What a nanobody needs to bind a Bacteroidota serpin

An aspartate on a loop of the target, its side chain and backbone both available for hydrogen bonding, is the landmark of this site. The target is the proteinase inhibitor I4 serpin from Bacteroidota, or possibly one domain of it, and the binder is a nanobody. All structures and binding effects here are inferred by computation, and none is measured.

Target sequence: MKKNVFLILVCSTVCFISCSDNDDNGRCGLEPQVGNCDAAIPKFYFDKEEQKCKEFTWGGCGGVVPFDTLEECLECEK

Starting binder: QVQLQESGGGLVQPGGSLRLSCAASGSTSSIRAMGWYRQVPGKERELVATISRGGNTYFADSARGRFTISRGNAKNTVYLQMNNLKPEDTAVYYCWSTSIYHSLEKTWGQGTQVTVSS

Predicted starting complex, target first:
Amino acid sequence: MKKNVFLILVCSTVCFISCSDNDDNGRCGLEPQVGNCDAAIPKFYFDKEEQKCKEFTWGGCGGVVPFDTLEECLECEK
Amino acid sequence: QVQLQESGGGLVQPGGSLRLSCAASGSTSSIRAMGWYRQVPGKERELVATISRGGNTYFADSARGRFTISRGNAKNTVYLQMNNLKPEDTAVYYCWSTSIYHSLEKTWGQGTQVTVSS
Repeated sequence: MKKNVFLILVCSTVCFISCSDNDDNGRCGLEPQVGNCDAAIPKFYFDKEEQKCKEFTWGGCGGVVPFDTLEECLECEK
Repeated sequence: QVQLQESGGGLVQPGGSLRLSCAASGSTSSIRAMGWYRQVPGKERELVATISRGGNTYFADSARGRFTISRGNAKNTVYLQMNNLKPEDTAVYYCWSTSIYHSLEKTWGQGTQVTVSS
């Protein structure tokens, strides 16, 4: 939850708006789920056992899509 | 278990066309989607196109507008129509499928060579 009220309007408190790092950390740990729709769209996830980004074929709605692009997923490999 | 057999590869001049076929056999009722990847030597396989059981398609940017993907009447054969071919399209083309039951696993064909050469 972000706090938008601060005394010093110019300086972002490093409360780290961007510091909802939990979502970014959690995305590397998310397991992909195809969902129930009938599409076949490439999406990406980080395989923790292999320590490598992999592609899966998303159904187009629902499920779990950790990353939309390989480039986003590759940050998990660093 | 599903087996995939590609055909239709070959040598073609730039600007030409080719139609690849992929015939699926075995437990074909388990197929959720089929499509094509390609691999240039020394590079990783890249997606070209997909088609779902219901006929929804997806194309990589490199293929969009030049390639079409379709399914045969019996739904166990998938076609990739490649038009306006360029030397950059030279690769081994692999048919692949994914399962309703093991949704993260892919089944691959043996590959068919497409060479676009002036």

Numbering runs sequentially along each chain and follows no antibody scheme. At the start, the binder's CDR2 loop meets that aspartate, D38, and the target stretch up to P42. CDR1 reaches target V34, A39 and T57, while CDR3 lies against target P32, V34 and the strand from E55 to T57. In the binder's framework, Y37 hydrogen-bonds to target E55 and L47 rests on target P42. Every mutation is in the binder, and each variant is built on and compared with the best design so far, called the reference.

1. What does L104F do to binding? Result: it is predicted to impair binding, so the reference stands. In CDR3, leucine lies against target P32 and F56. Phenylalanine keeps both and also reaches target Y45, while binder T50 stops packing against target A40. The larger ring may shift the fit, but the contacts do not clearly explain the decline.

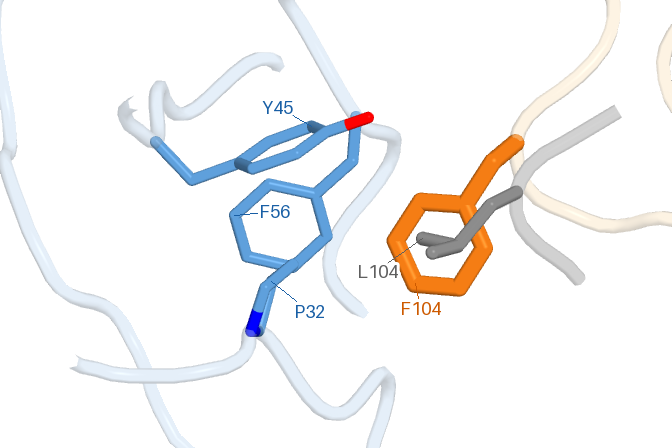
L104F beside target P32, Y45 and F56, with the old side chain in gray, the new one in orange and the target's residues in blue. Each close-up shows one of several predicted models, with close polar atoms joined by dashes; a bond that most other predictions lack is treated as absent in the text.

2. Is the R32Y/G55H variant a better binder than the reference? Result: no, it is predicted to be poorer, and it is dropped. R32 in CDR1 packs against target V34 and hydrogen-bonds to the backbone of target A39 and T57. Tyrosine bonds to the backbone of target C37 and A39 but gives up V34 and T57, and binder W96 also leaves T57. Position 55 in CDR2 only grazes target D38 with either residue. The lost contacts are a plausible cause, though the two mutations cannot be separated.

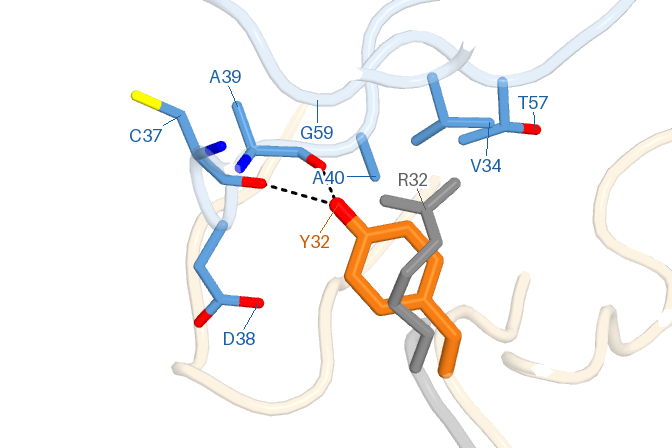
R32Y with target V34, C37, A39 and T57.

3. Does Y58W raise binding? Result: it does in the prediction, and this variant becomes the reference. Tyrosine at this CDR2 position touches target I41 and P42, whereas tryptophan settles on P42 alone. Proline rings stack well against aromatic faces, so the broader indole may cover P42 well enough to outweigh the loss of I41.

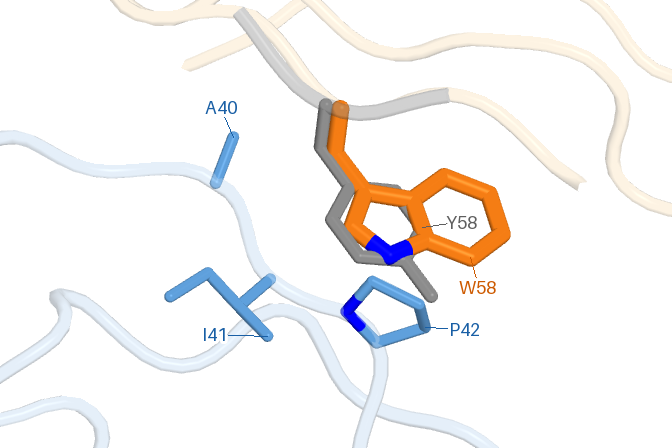
Y58W with target A40, I41 and P42.

4. Might S52K be expected to bind the target more poorly? Result: yes, far poorer binding is expected, and the serine stays. S52 in CDR2 hydrogen-bonds to the side chain and backbone of target D38 and nestles against D38 and A39. With lysine, no reliable bound arrangement emerges. A positive charge looks attractive beside an aspartate, but there is probably no room for so long a side chain.

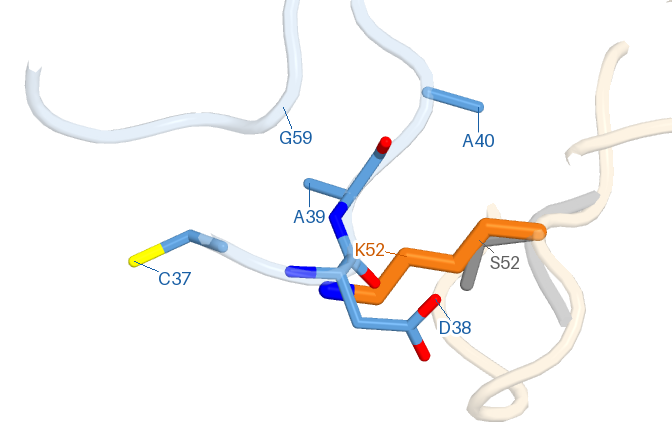
S52K, laid onto the earlier design's pose, with target D38, A39 and A40.

5. How does R32L/G54I affect binding? Result: it is predicted to impair binding severely and is set aside. Leucine makes no lasting contact where arginine packed against target V34 and T57 and bonded to the T57 backbone. In CDR2, isoleucine leans on target D38 in place of glycine's backbone hydrogen bond, and binder S52 loses its packing and side-chain bond with D38. Both loops lose polar contacts, so either mutation could be responsible.

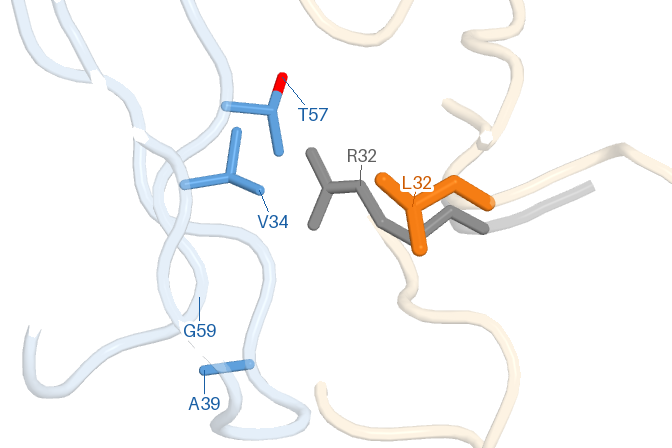
R32L with target V34, A39 and T57.

6. Would A33V/S103P make a better binder than the reference? Result: yes, it is predicted to be better, and both mutations are carried forward. In CDR1, valine packs against target A40 and T57, which alanine hardly reaches. In CDR3, proline keeps serine's contact with target V34. Binder K106 gains a bond to the target E55 backbone, while binder T50 loses its packing on A40. Valine may fill a gap and proline may stiffen the loop, but neither is tested alone.

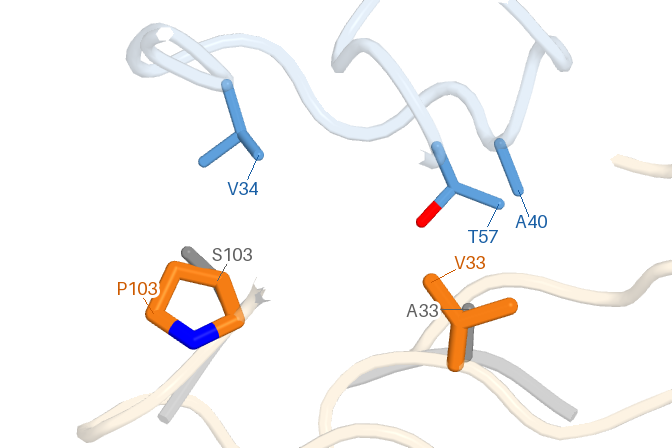
A33V and S103P with target V34, A40 and T57.

7. Does L104Y increase binding? Result: it does not; predicted binding is about flat, and the reference is unchanged. Leucine now touches target P32, Y45 and F56. Tyrosine trades Y45 for V34 and hydrogen-bonds to the backbone of P32 and V34, while binder K106 gains a salt bridge to target E55. The new bonds may only repay the cost of taking polar groups out of water.

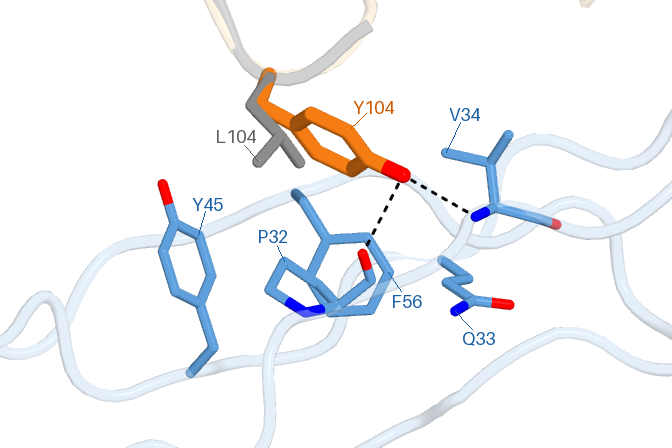
L104Y with target P32, V34, Y45 and F56.

8. Should S52N be expected to weaken binding? Result: yes, much weaker binding is expected, so the mutation is discarded. Serine's bonds to target D38 and its packing against D38 and A39 give way to a complex that cannot be placed with confidence. Asparagine is polar and only modestly larger. Taken with lysine, this suggests a tight space in which hydrogen-bonding ability alone is not enough.

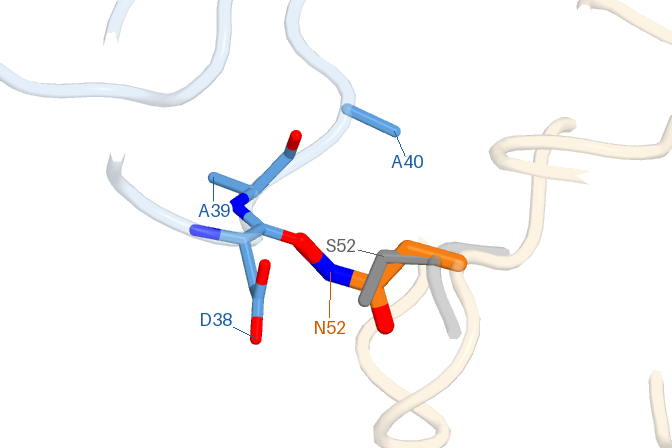
S52N with target D38, A39 and A40.

9. What effect does L104I have on binding? Result: predicted binding is essentially unchanged, and leucine is retained. Isoleucine touches the same target residues, P32, Y45 and F56, and binder K106 again gains its salt bridge to target E55. This nonpolar patch seems to accept either branching pattern.

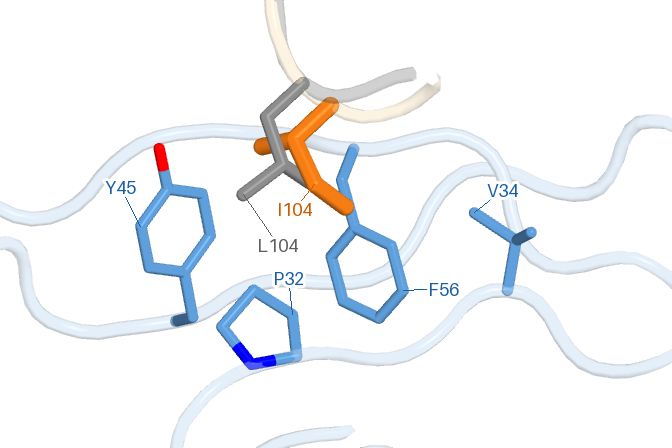
L104I with target P32, V34, Y45 and F56.

10. Is R32Y/T98I a better binder than the reference? Result: no, it is predicted to be far poorer and is not kept. Arginine packs against target V34 and bonds to the backbone and side chain of target T57, whereas tyrosine merely brushes V34. Position 98 in CDR3 hardly meets T57 before or after. Binder W96 leaves T57, and binder K106 swaps its backbone bond with target E55 for a salt bridge. The loss of arginine's bonds is a likely contributor, but T98I may share the cost.

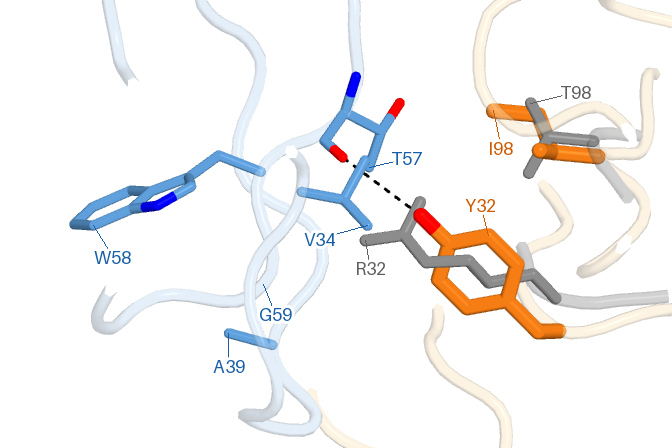
R32Y and T98I with target V34, A39 and T57.

11. Does W58M raise binding? Result: it does not; it lowers predicted binding sharply, and tryptophan stays. Methionine touches both target I41 and P42, as the original tyrosine did, while the binder's tryptophan touches only P42. Reaching more residues is no guarantee of a better fit. The three side chains together suggest that a broad, rigid aromatic face is what suits this proline.

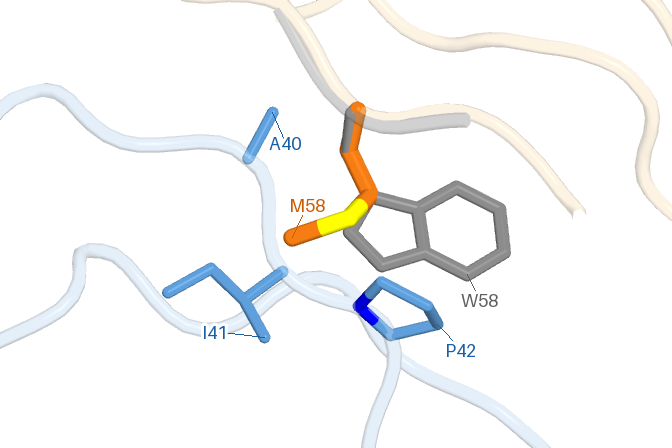
W58M with target A40, I41 and P42.

12. Might T98D/L104Y be expected to bind more poorly? Result: no, binding should be similar, and the reference holds. Aspartate, like threonine, only skims target T57. Tyrosine again exchanges target Y45 for V34 and bonds to the backbone of P32 and V34. Binder R32 loses its bond to the T57 side chain, W96 its packing on T57, and S52 its packing on target A39. Since L104Y alone is also neutral, T98D appears to make little difference.

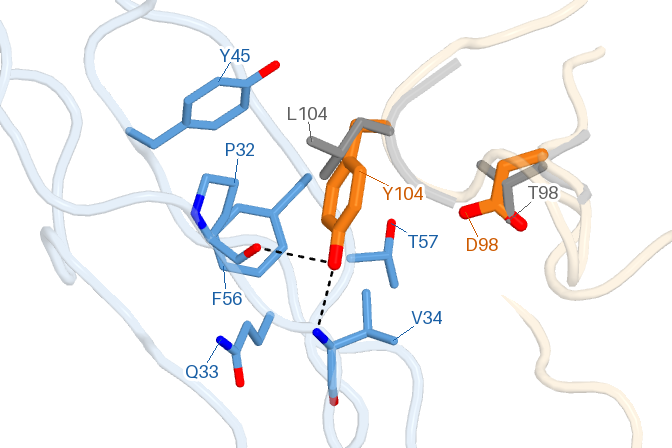
T98D and L104Y with target P32, V34, Y45, F56 and T57.

13. What does R32T/T98Y do to binding? Result: it is predicted to impair binding greatly and goes no further. Threonine at 32 holds none of arginine's contacts with target V34 and T57. Tyrosine at 98 does pack against T57, which the old threonine scarcely reached, but binder W96 loses its own contact there. Binder K106 again trades its backbone bond with target E55 for a salt bridge. The new packing apparently cannot offset what the pair gives up.

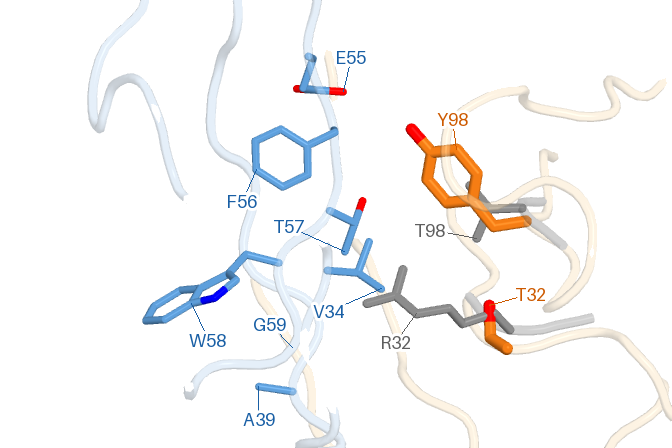
R32T and T98Y with target V34, E55 and T57.

14. Does S52Y/P103F make a better binder than the reference? Result: no, it is predicted to be much poorer, and neither mutation is kept. In the reference, serine bonds to target D38 and proline rests on target V34. The variant yields no trustworthy complex in which to read new contacts. Crowding at 52 would fit the lysine and asparagine results, leaving the effect of P103F unknown.

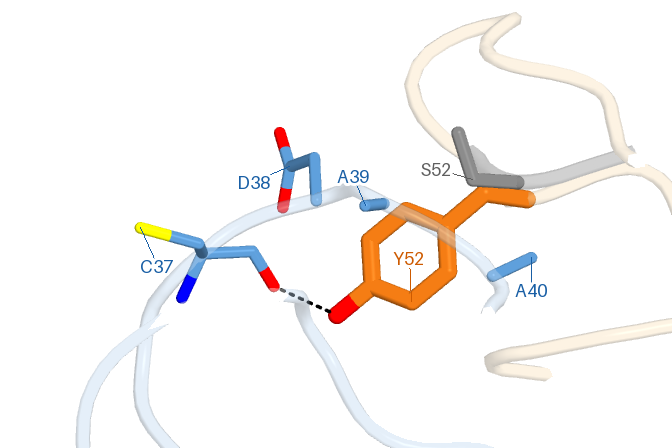
S52Y with target C37, D38, A39 and A40.

15. Does T50I increase binding? Result: it does, as modelled, and the variant becomes the reference. Threonine in CDR2 offers a hydrogen bond to the target A40 backbone. Isoleucine gives that up and packs against target A40, P42 and T57. Binder K106 gains the salt bridge to target E55, while R32 loses its bond to the T57 side chain, V33 its packing on A40, and S52 its packing on target A39. Filling this largely nonpolar space seems worth more than the bond it replaces.

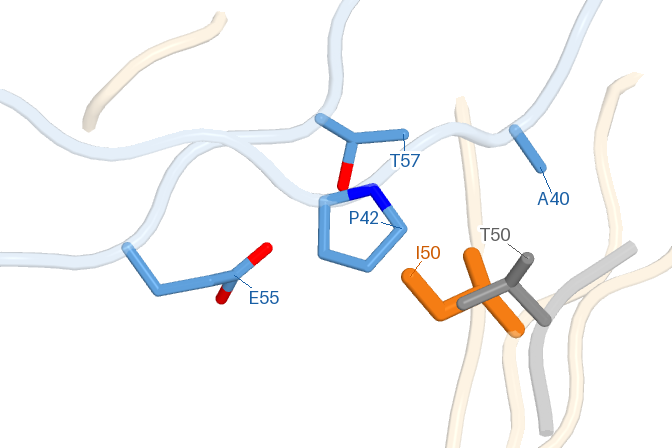
T50I with target A40, P42 and T57.

16. Might N56F/P103L be expected to weaken binding? Result: yes, far weaker binding is expected, so the reference remains. N56 in CDR2 bonds to the side chain and backbone of target D38, whereas phenylalanine only rests on target A39. Leucine keeps proline's contact with target V34. Binder R32 gains bonds to A39 and T57 but leaves V34, and binder V33 and I50 lose packing on T57 and A40 respectively. Depriving D38 of a polar partner is a plausible cause, though a looser CDR3 could contribute.

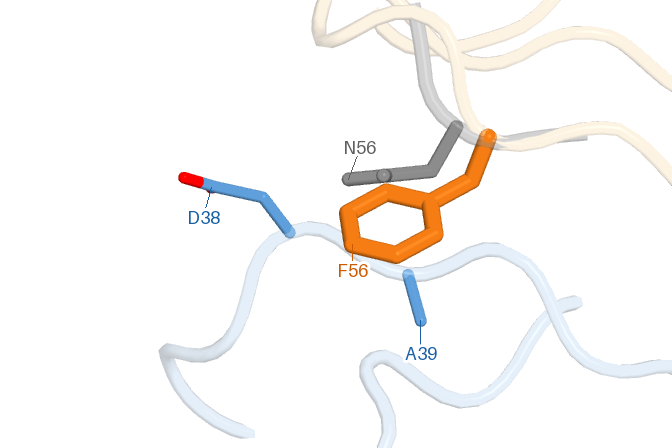
N56F with target D38 and A39.

17. How does R32I affect binding? Result: it is predicted to impair binding, and arginine is retained. Arginine lies against target V34 and bonds to the target T57 backbone, while isoleucine keeps no stable contact. This single mutation isolates the position. It suggests, in line with the earlier paired mutations, that arginine's long reach and hydrogen-bonding tip both matter.

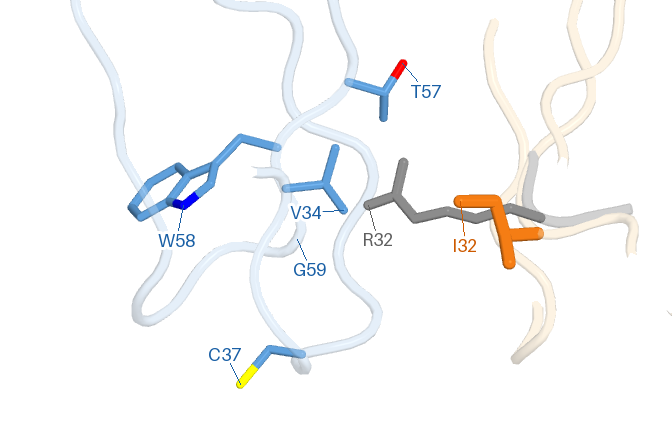
R32I with target V34, C37 and T57.

The best design overall is variant 15, which carries A33V/T50I/Y58W/S103P. It is predicted to bind far better than the starting nanobody, and its interface is modelled with confidence.

Final binder: QVQLQESGGGLVQPGGSLRLSCAASGSTSSIRVMGWYRQVPGKERELVAIISRGGNTWFADSARGRFTISRGNAKNTVYLQMNNLKPEDTAVYYCWSTSIYHPLEKTWGQGTQVTVSS

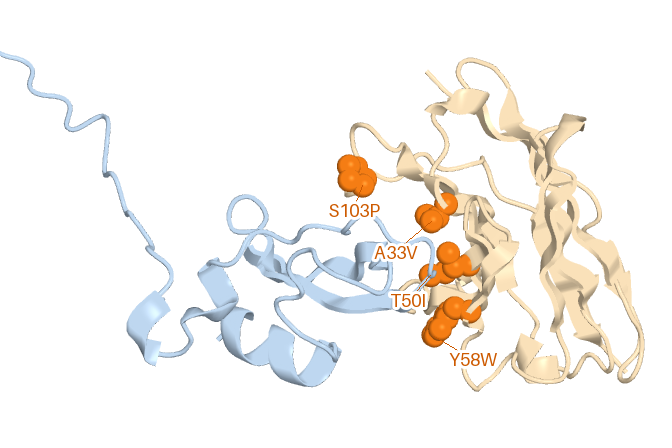
The whole final complex, with the target in pale blue, the binder in pale orange and the side chains that differ from the start as orange spheres.

The predictions favor a close polar fit around target D38, supplied by binder S52, N56 and the backbone of R53 and G54. Larger residues at 52 are the clearest thing to avoid. Bulky nonpolar residues at 54 and 56 also look risky, although they appear only in paired mutations. Binder position 32 favors arginine, spanning target V34 and the T57 backbone, over every replacement tried.

Beside this polar region, the predictions favor nonpolar packing. Isoleucine at binder position 50 covers target A40, P42 and T57, and tryptophan at 58 suits P42 better than tyrosine and much better than methionine. V33 against target T57 and P103 against target V34 are favored as a pair. At binder position 104, over target P32 and F56, leucine, isoleucine and tyrosine are about equal, while phenylalanine is disfavored. Binder Y37 and K106 give target E55 its polar partners, and L47 packs against P42 and E55, but none of these is varied, so their importance is inferred from contacts alone.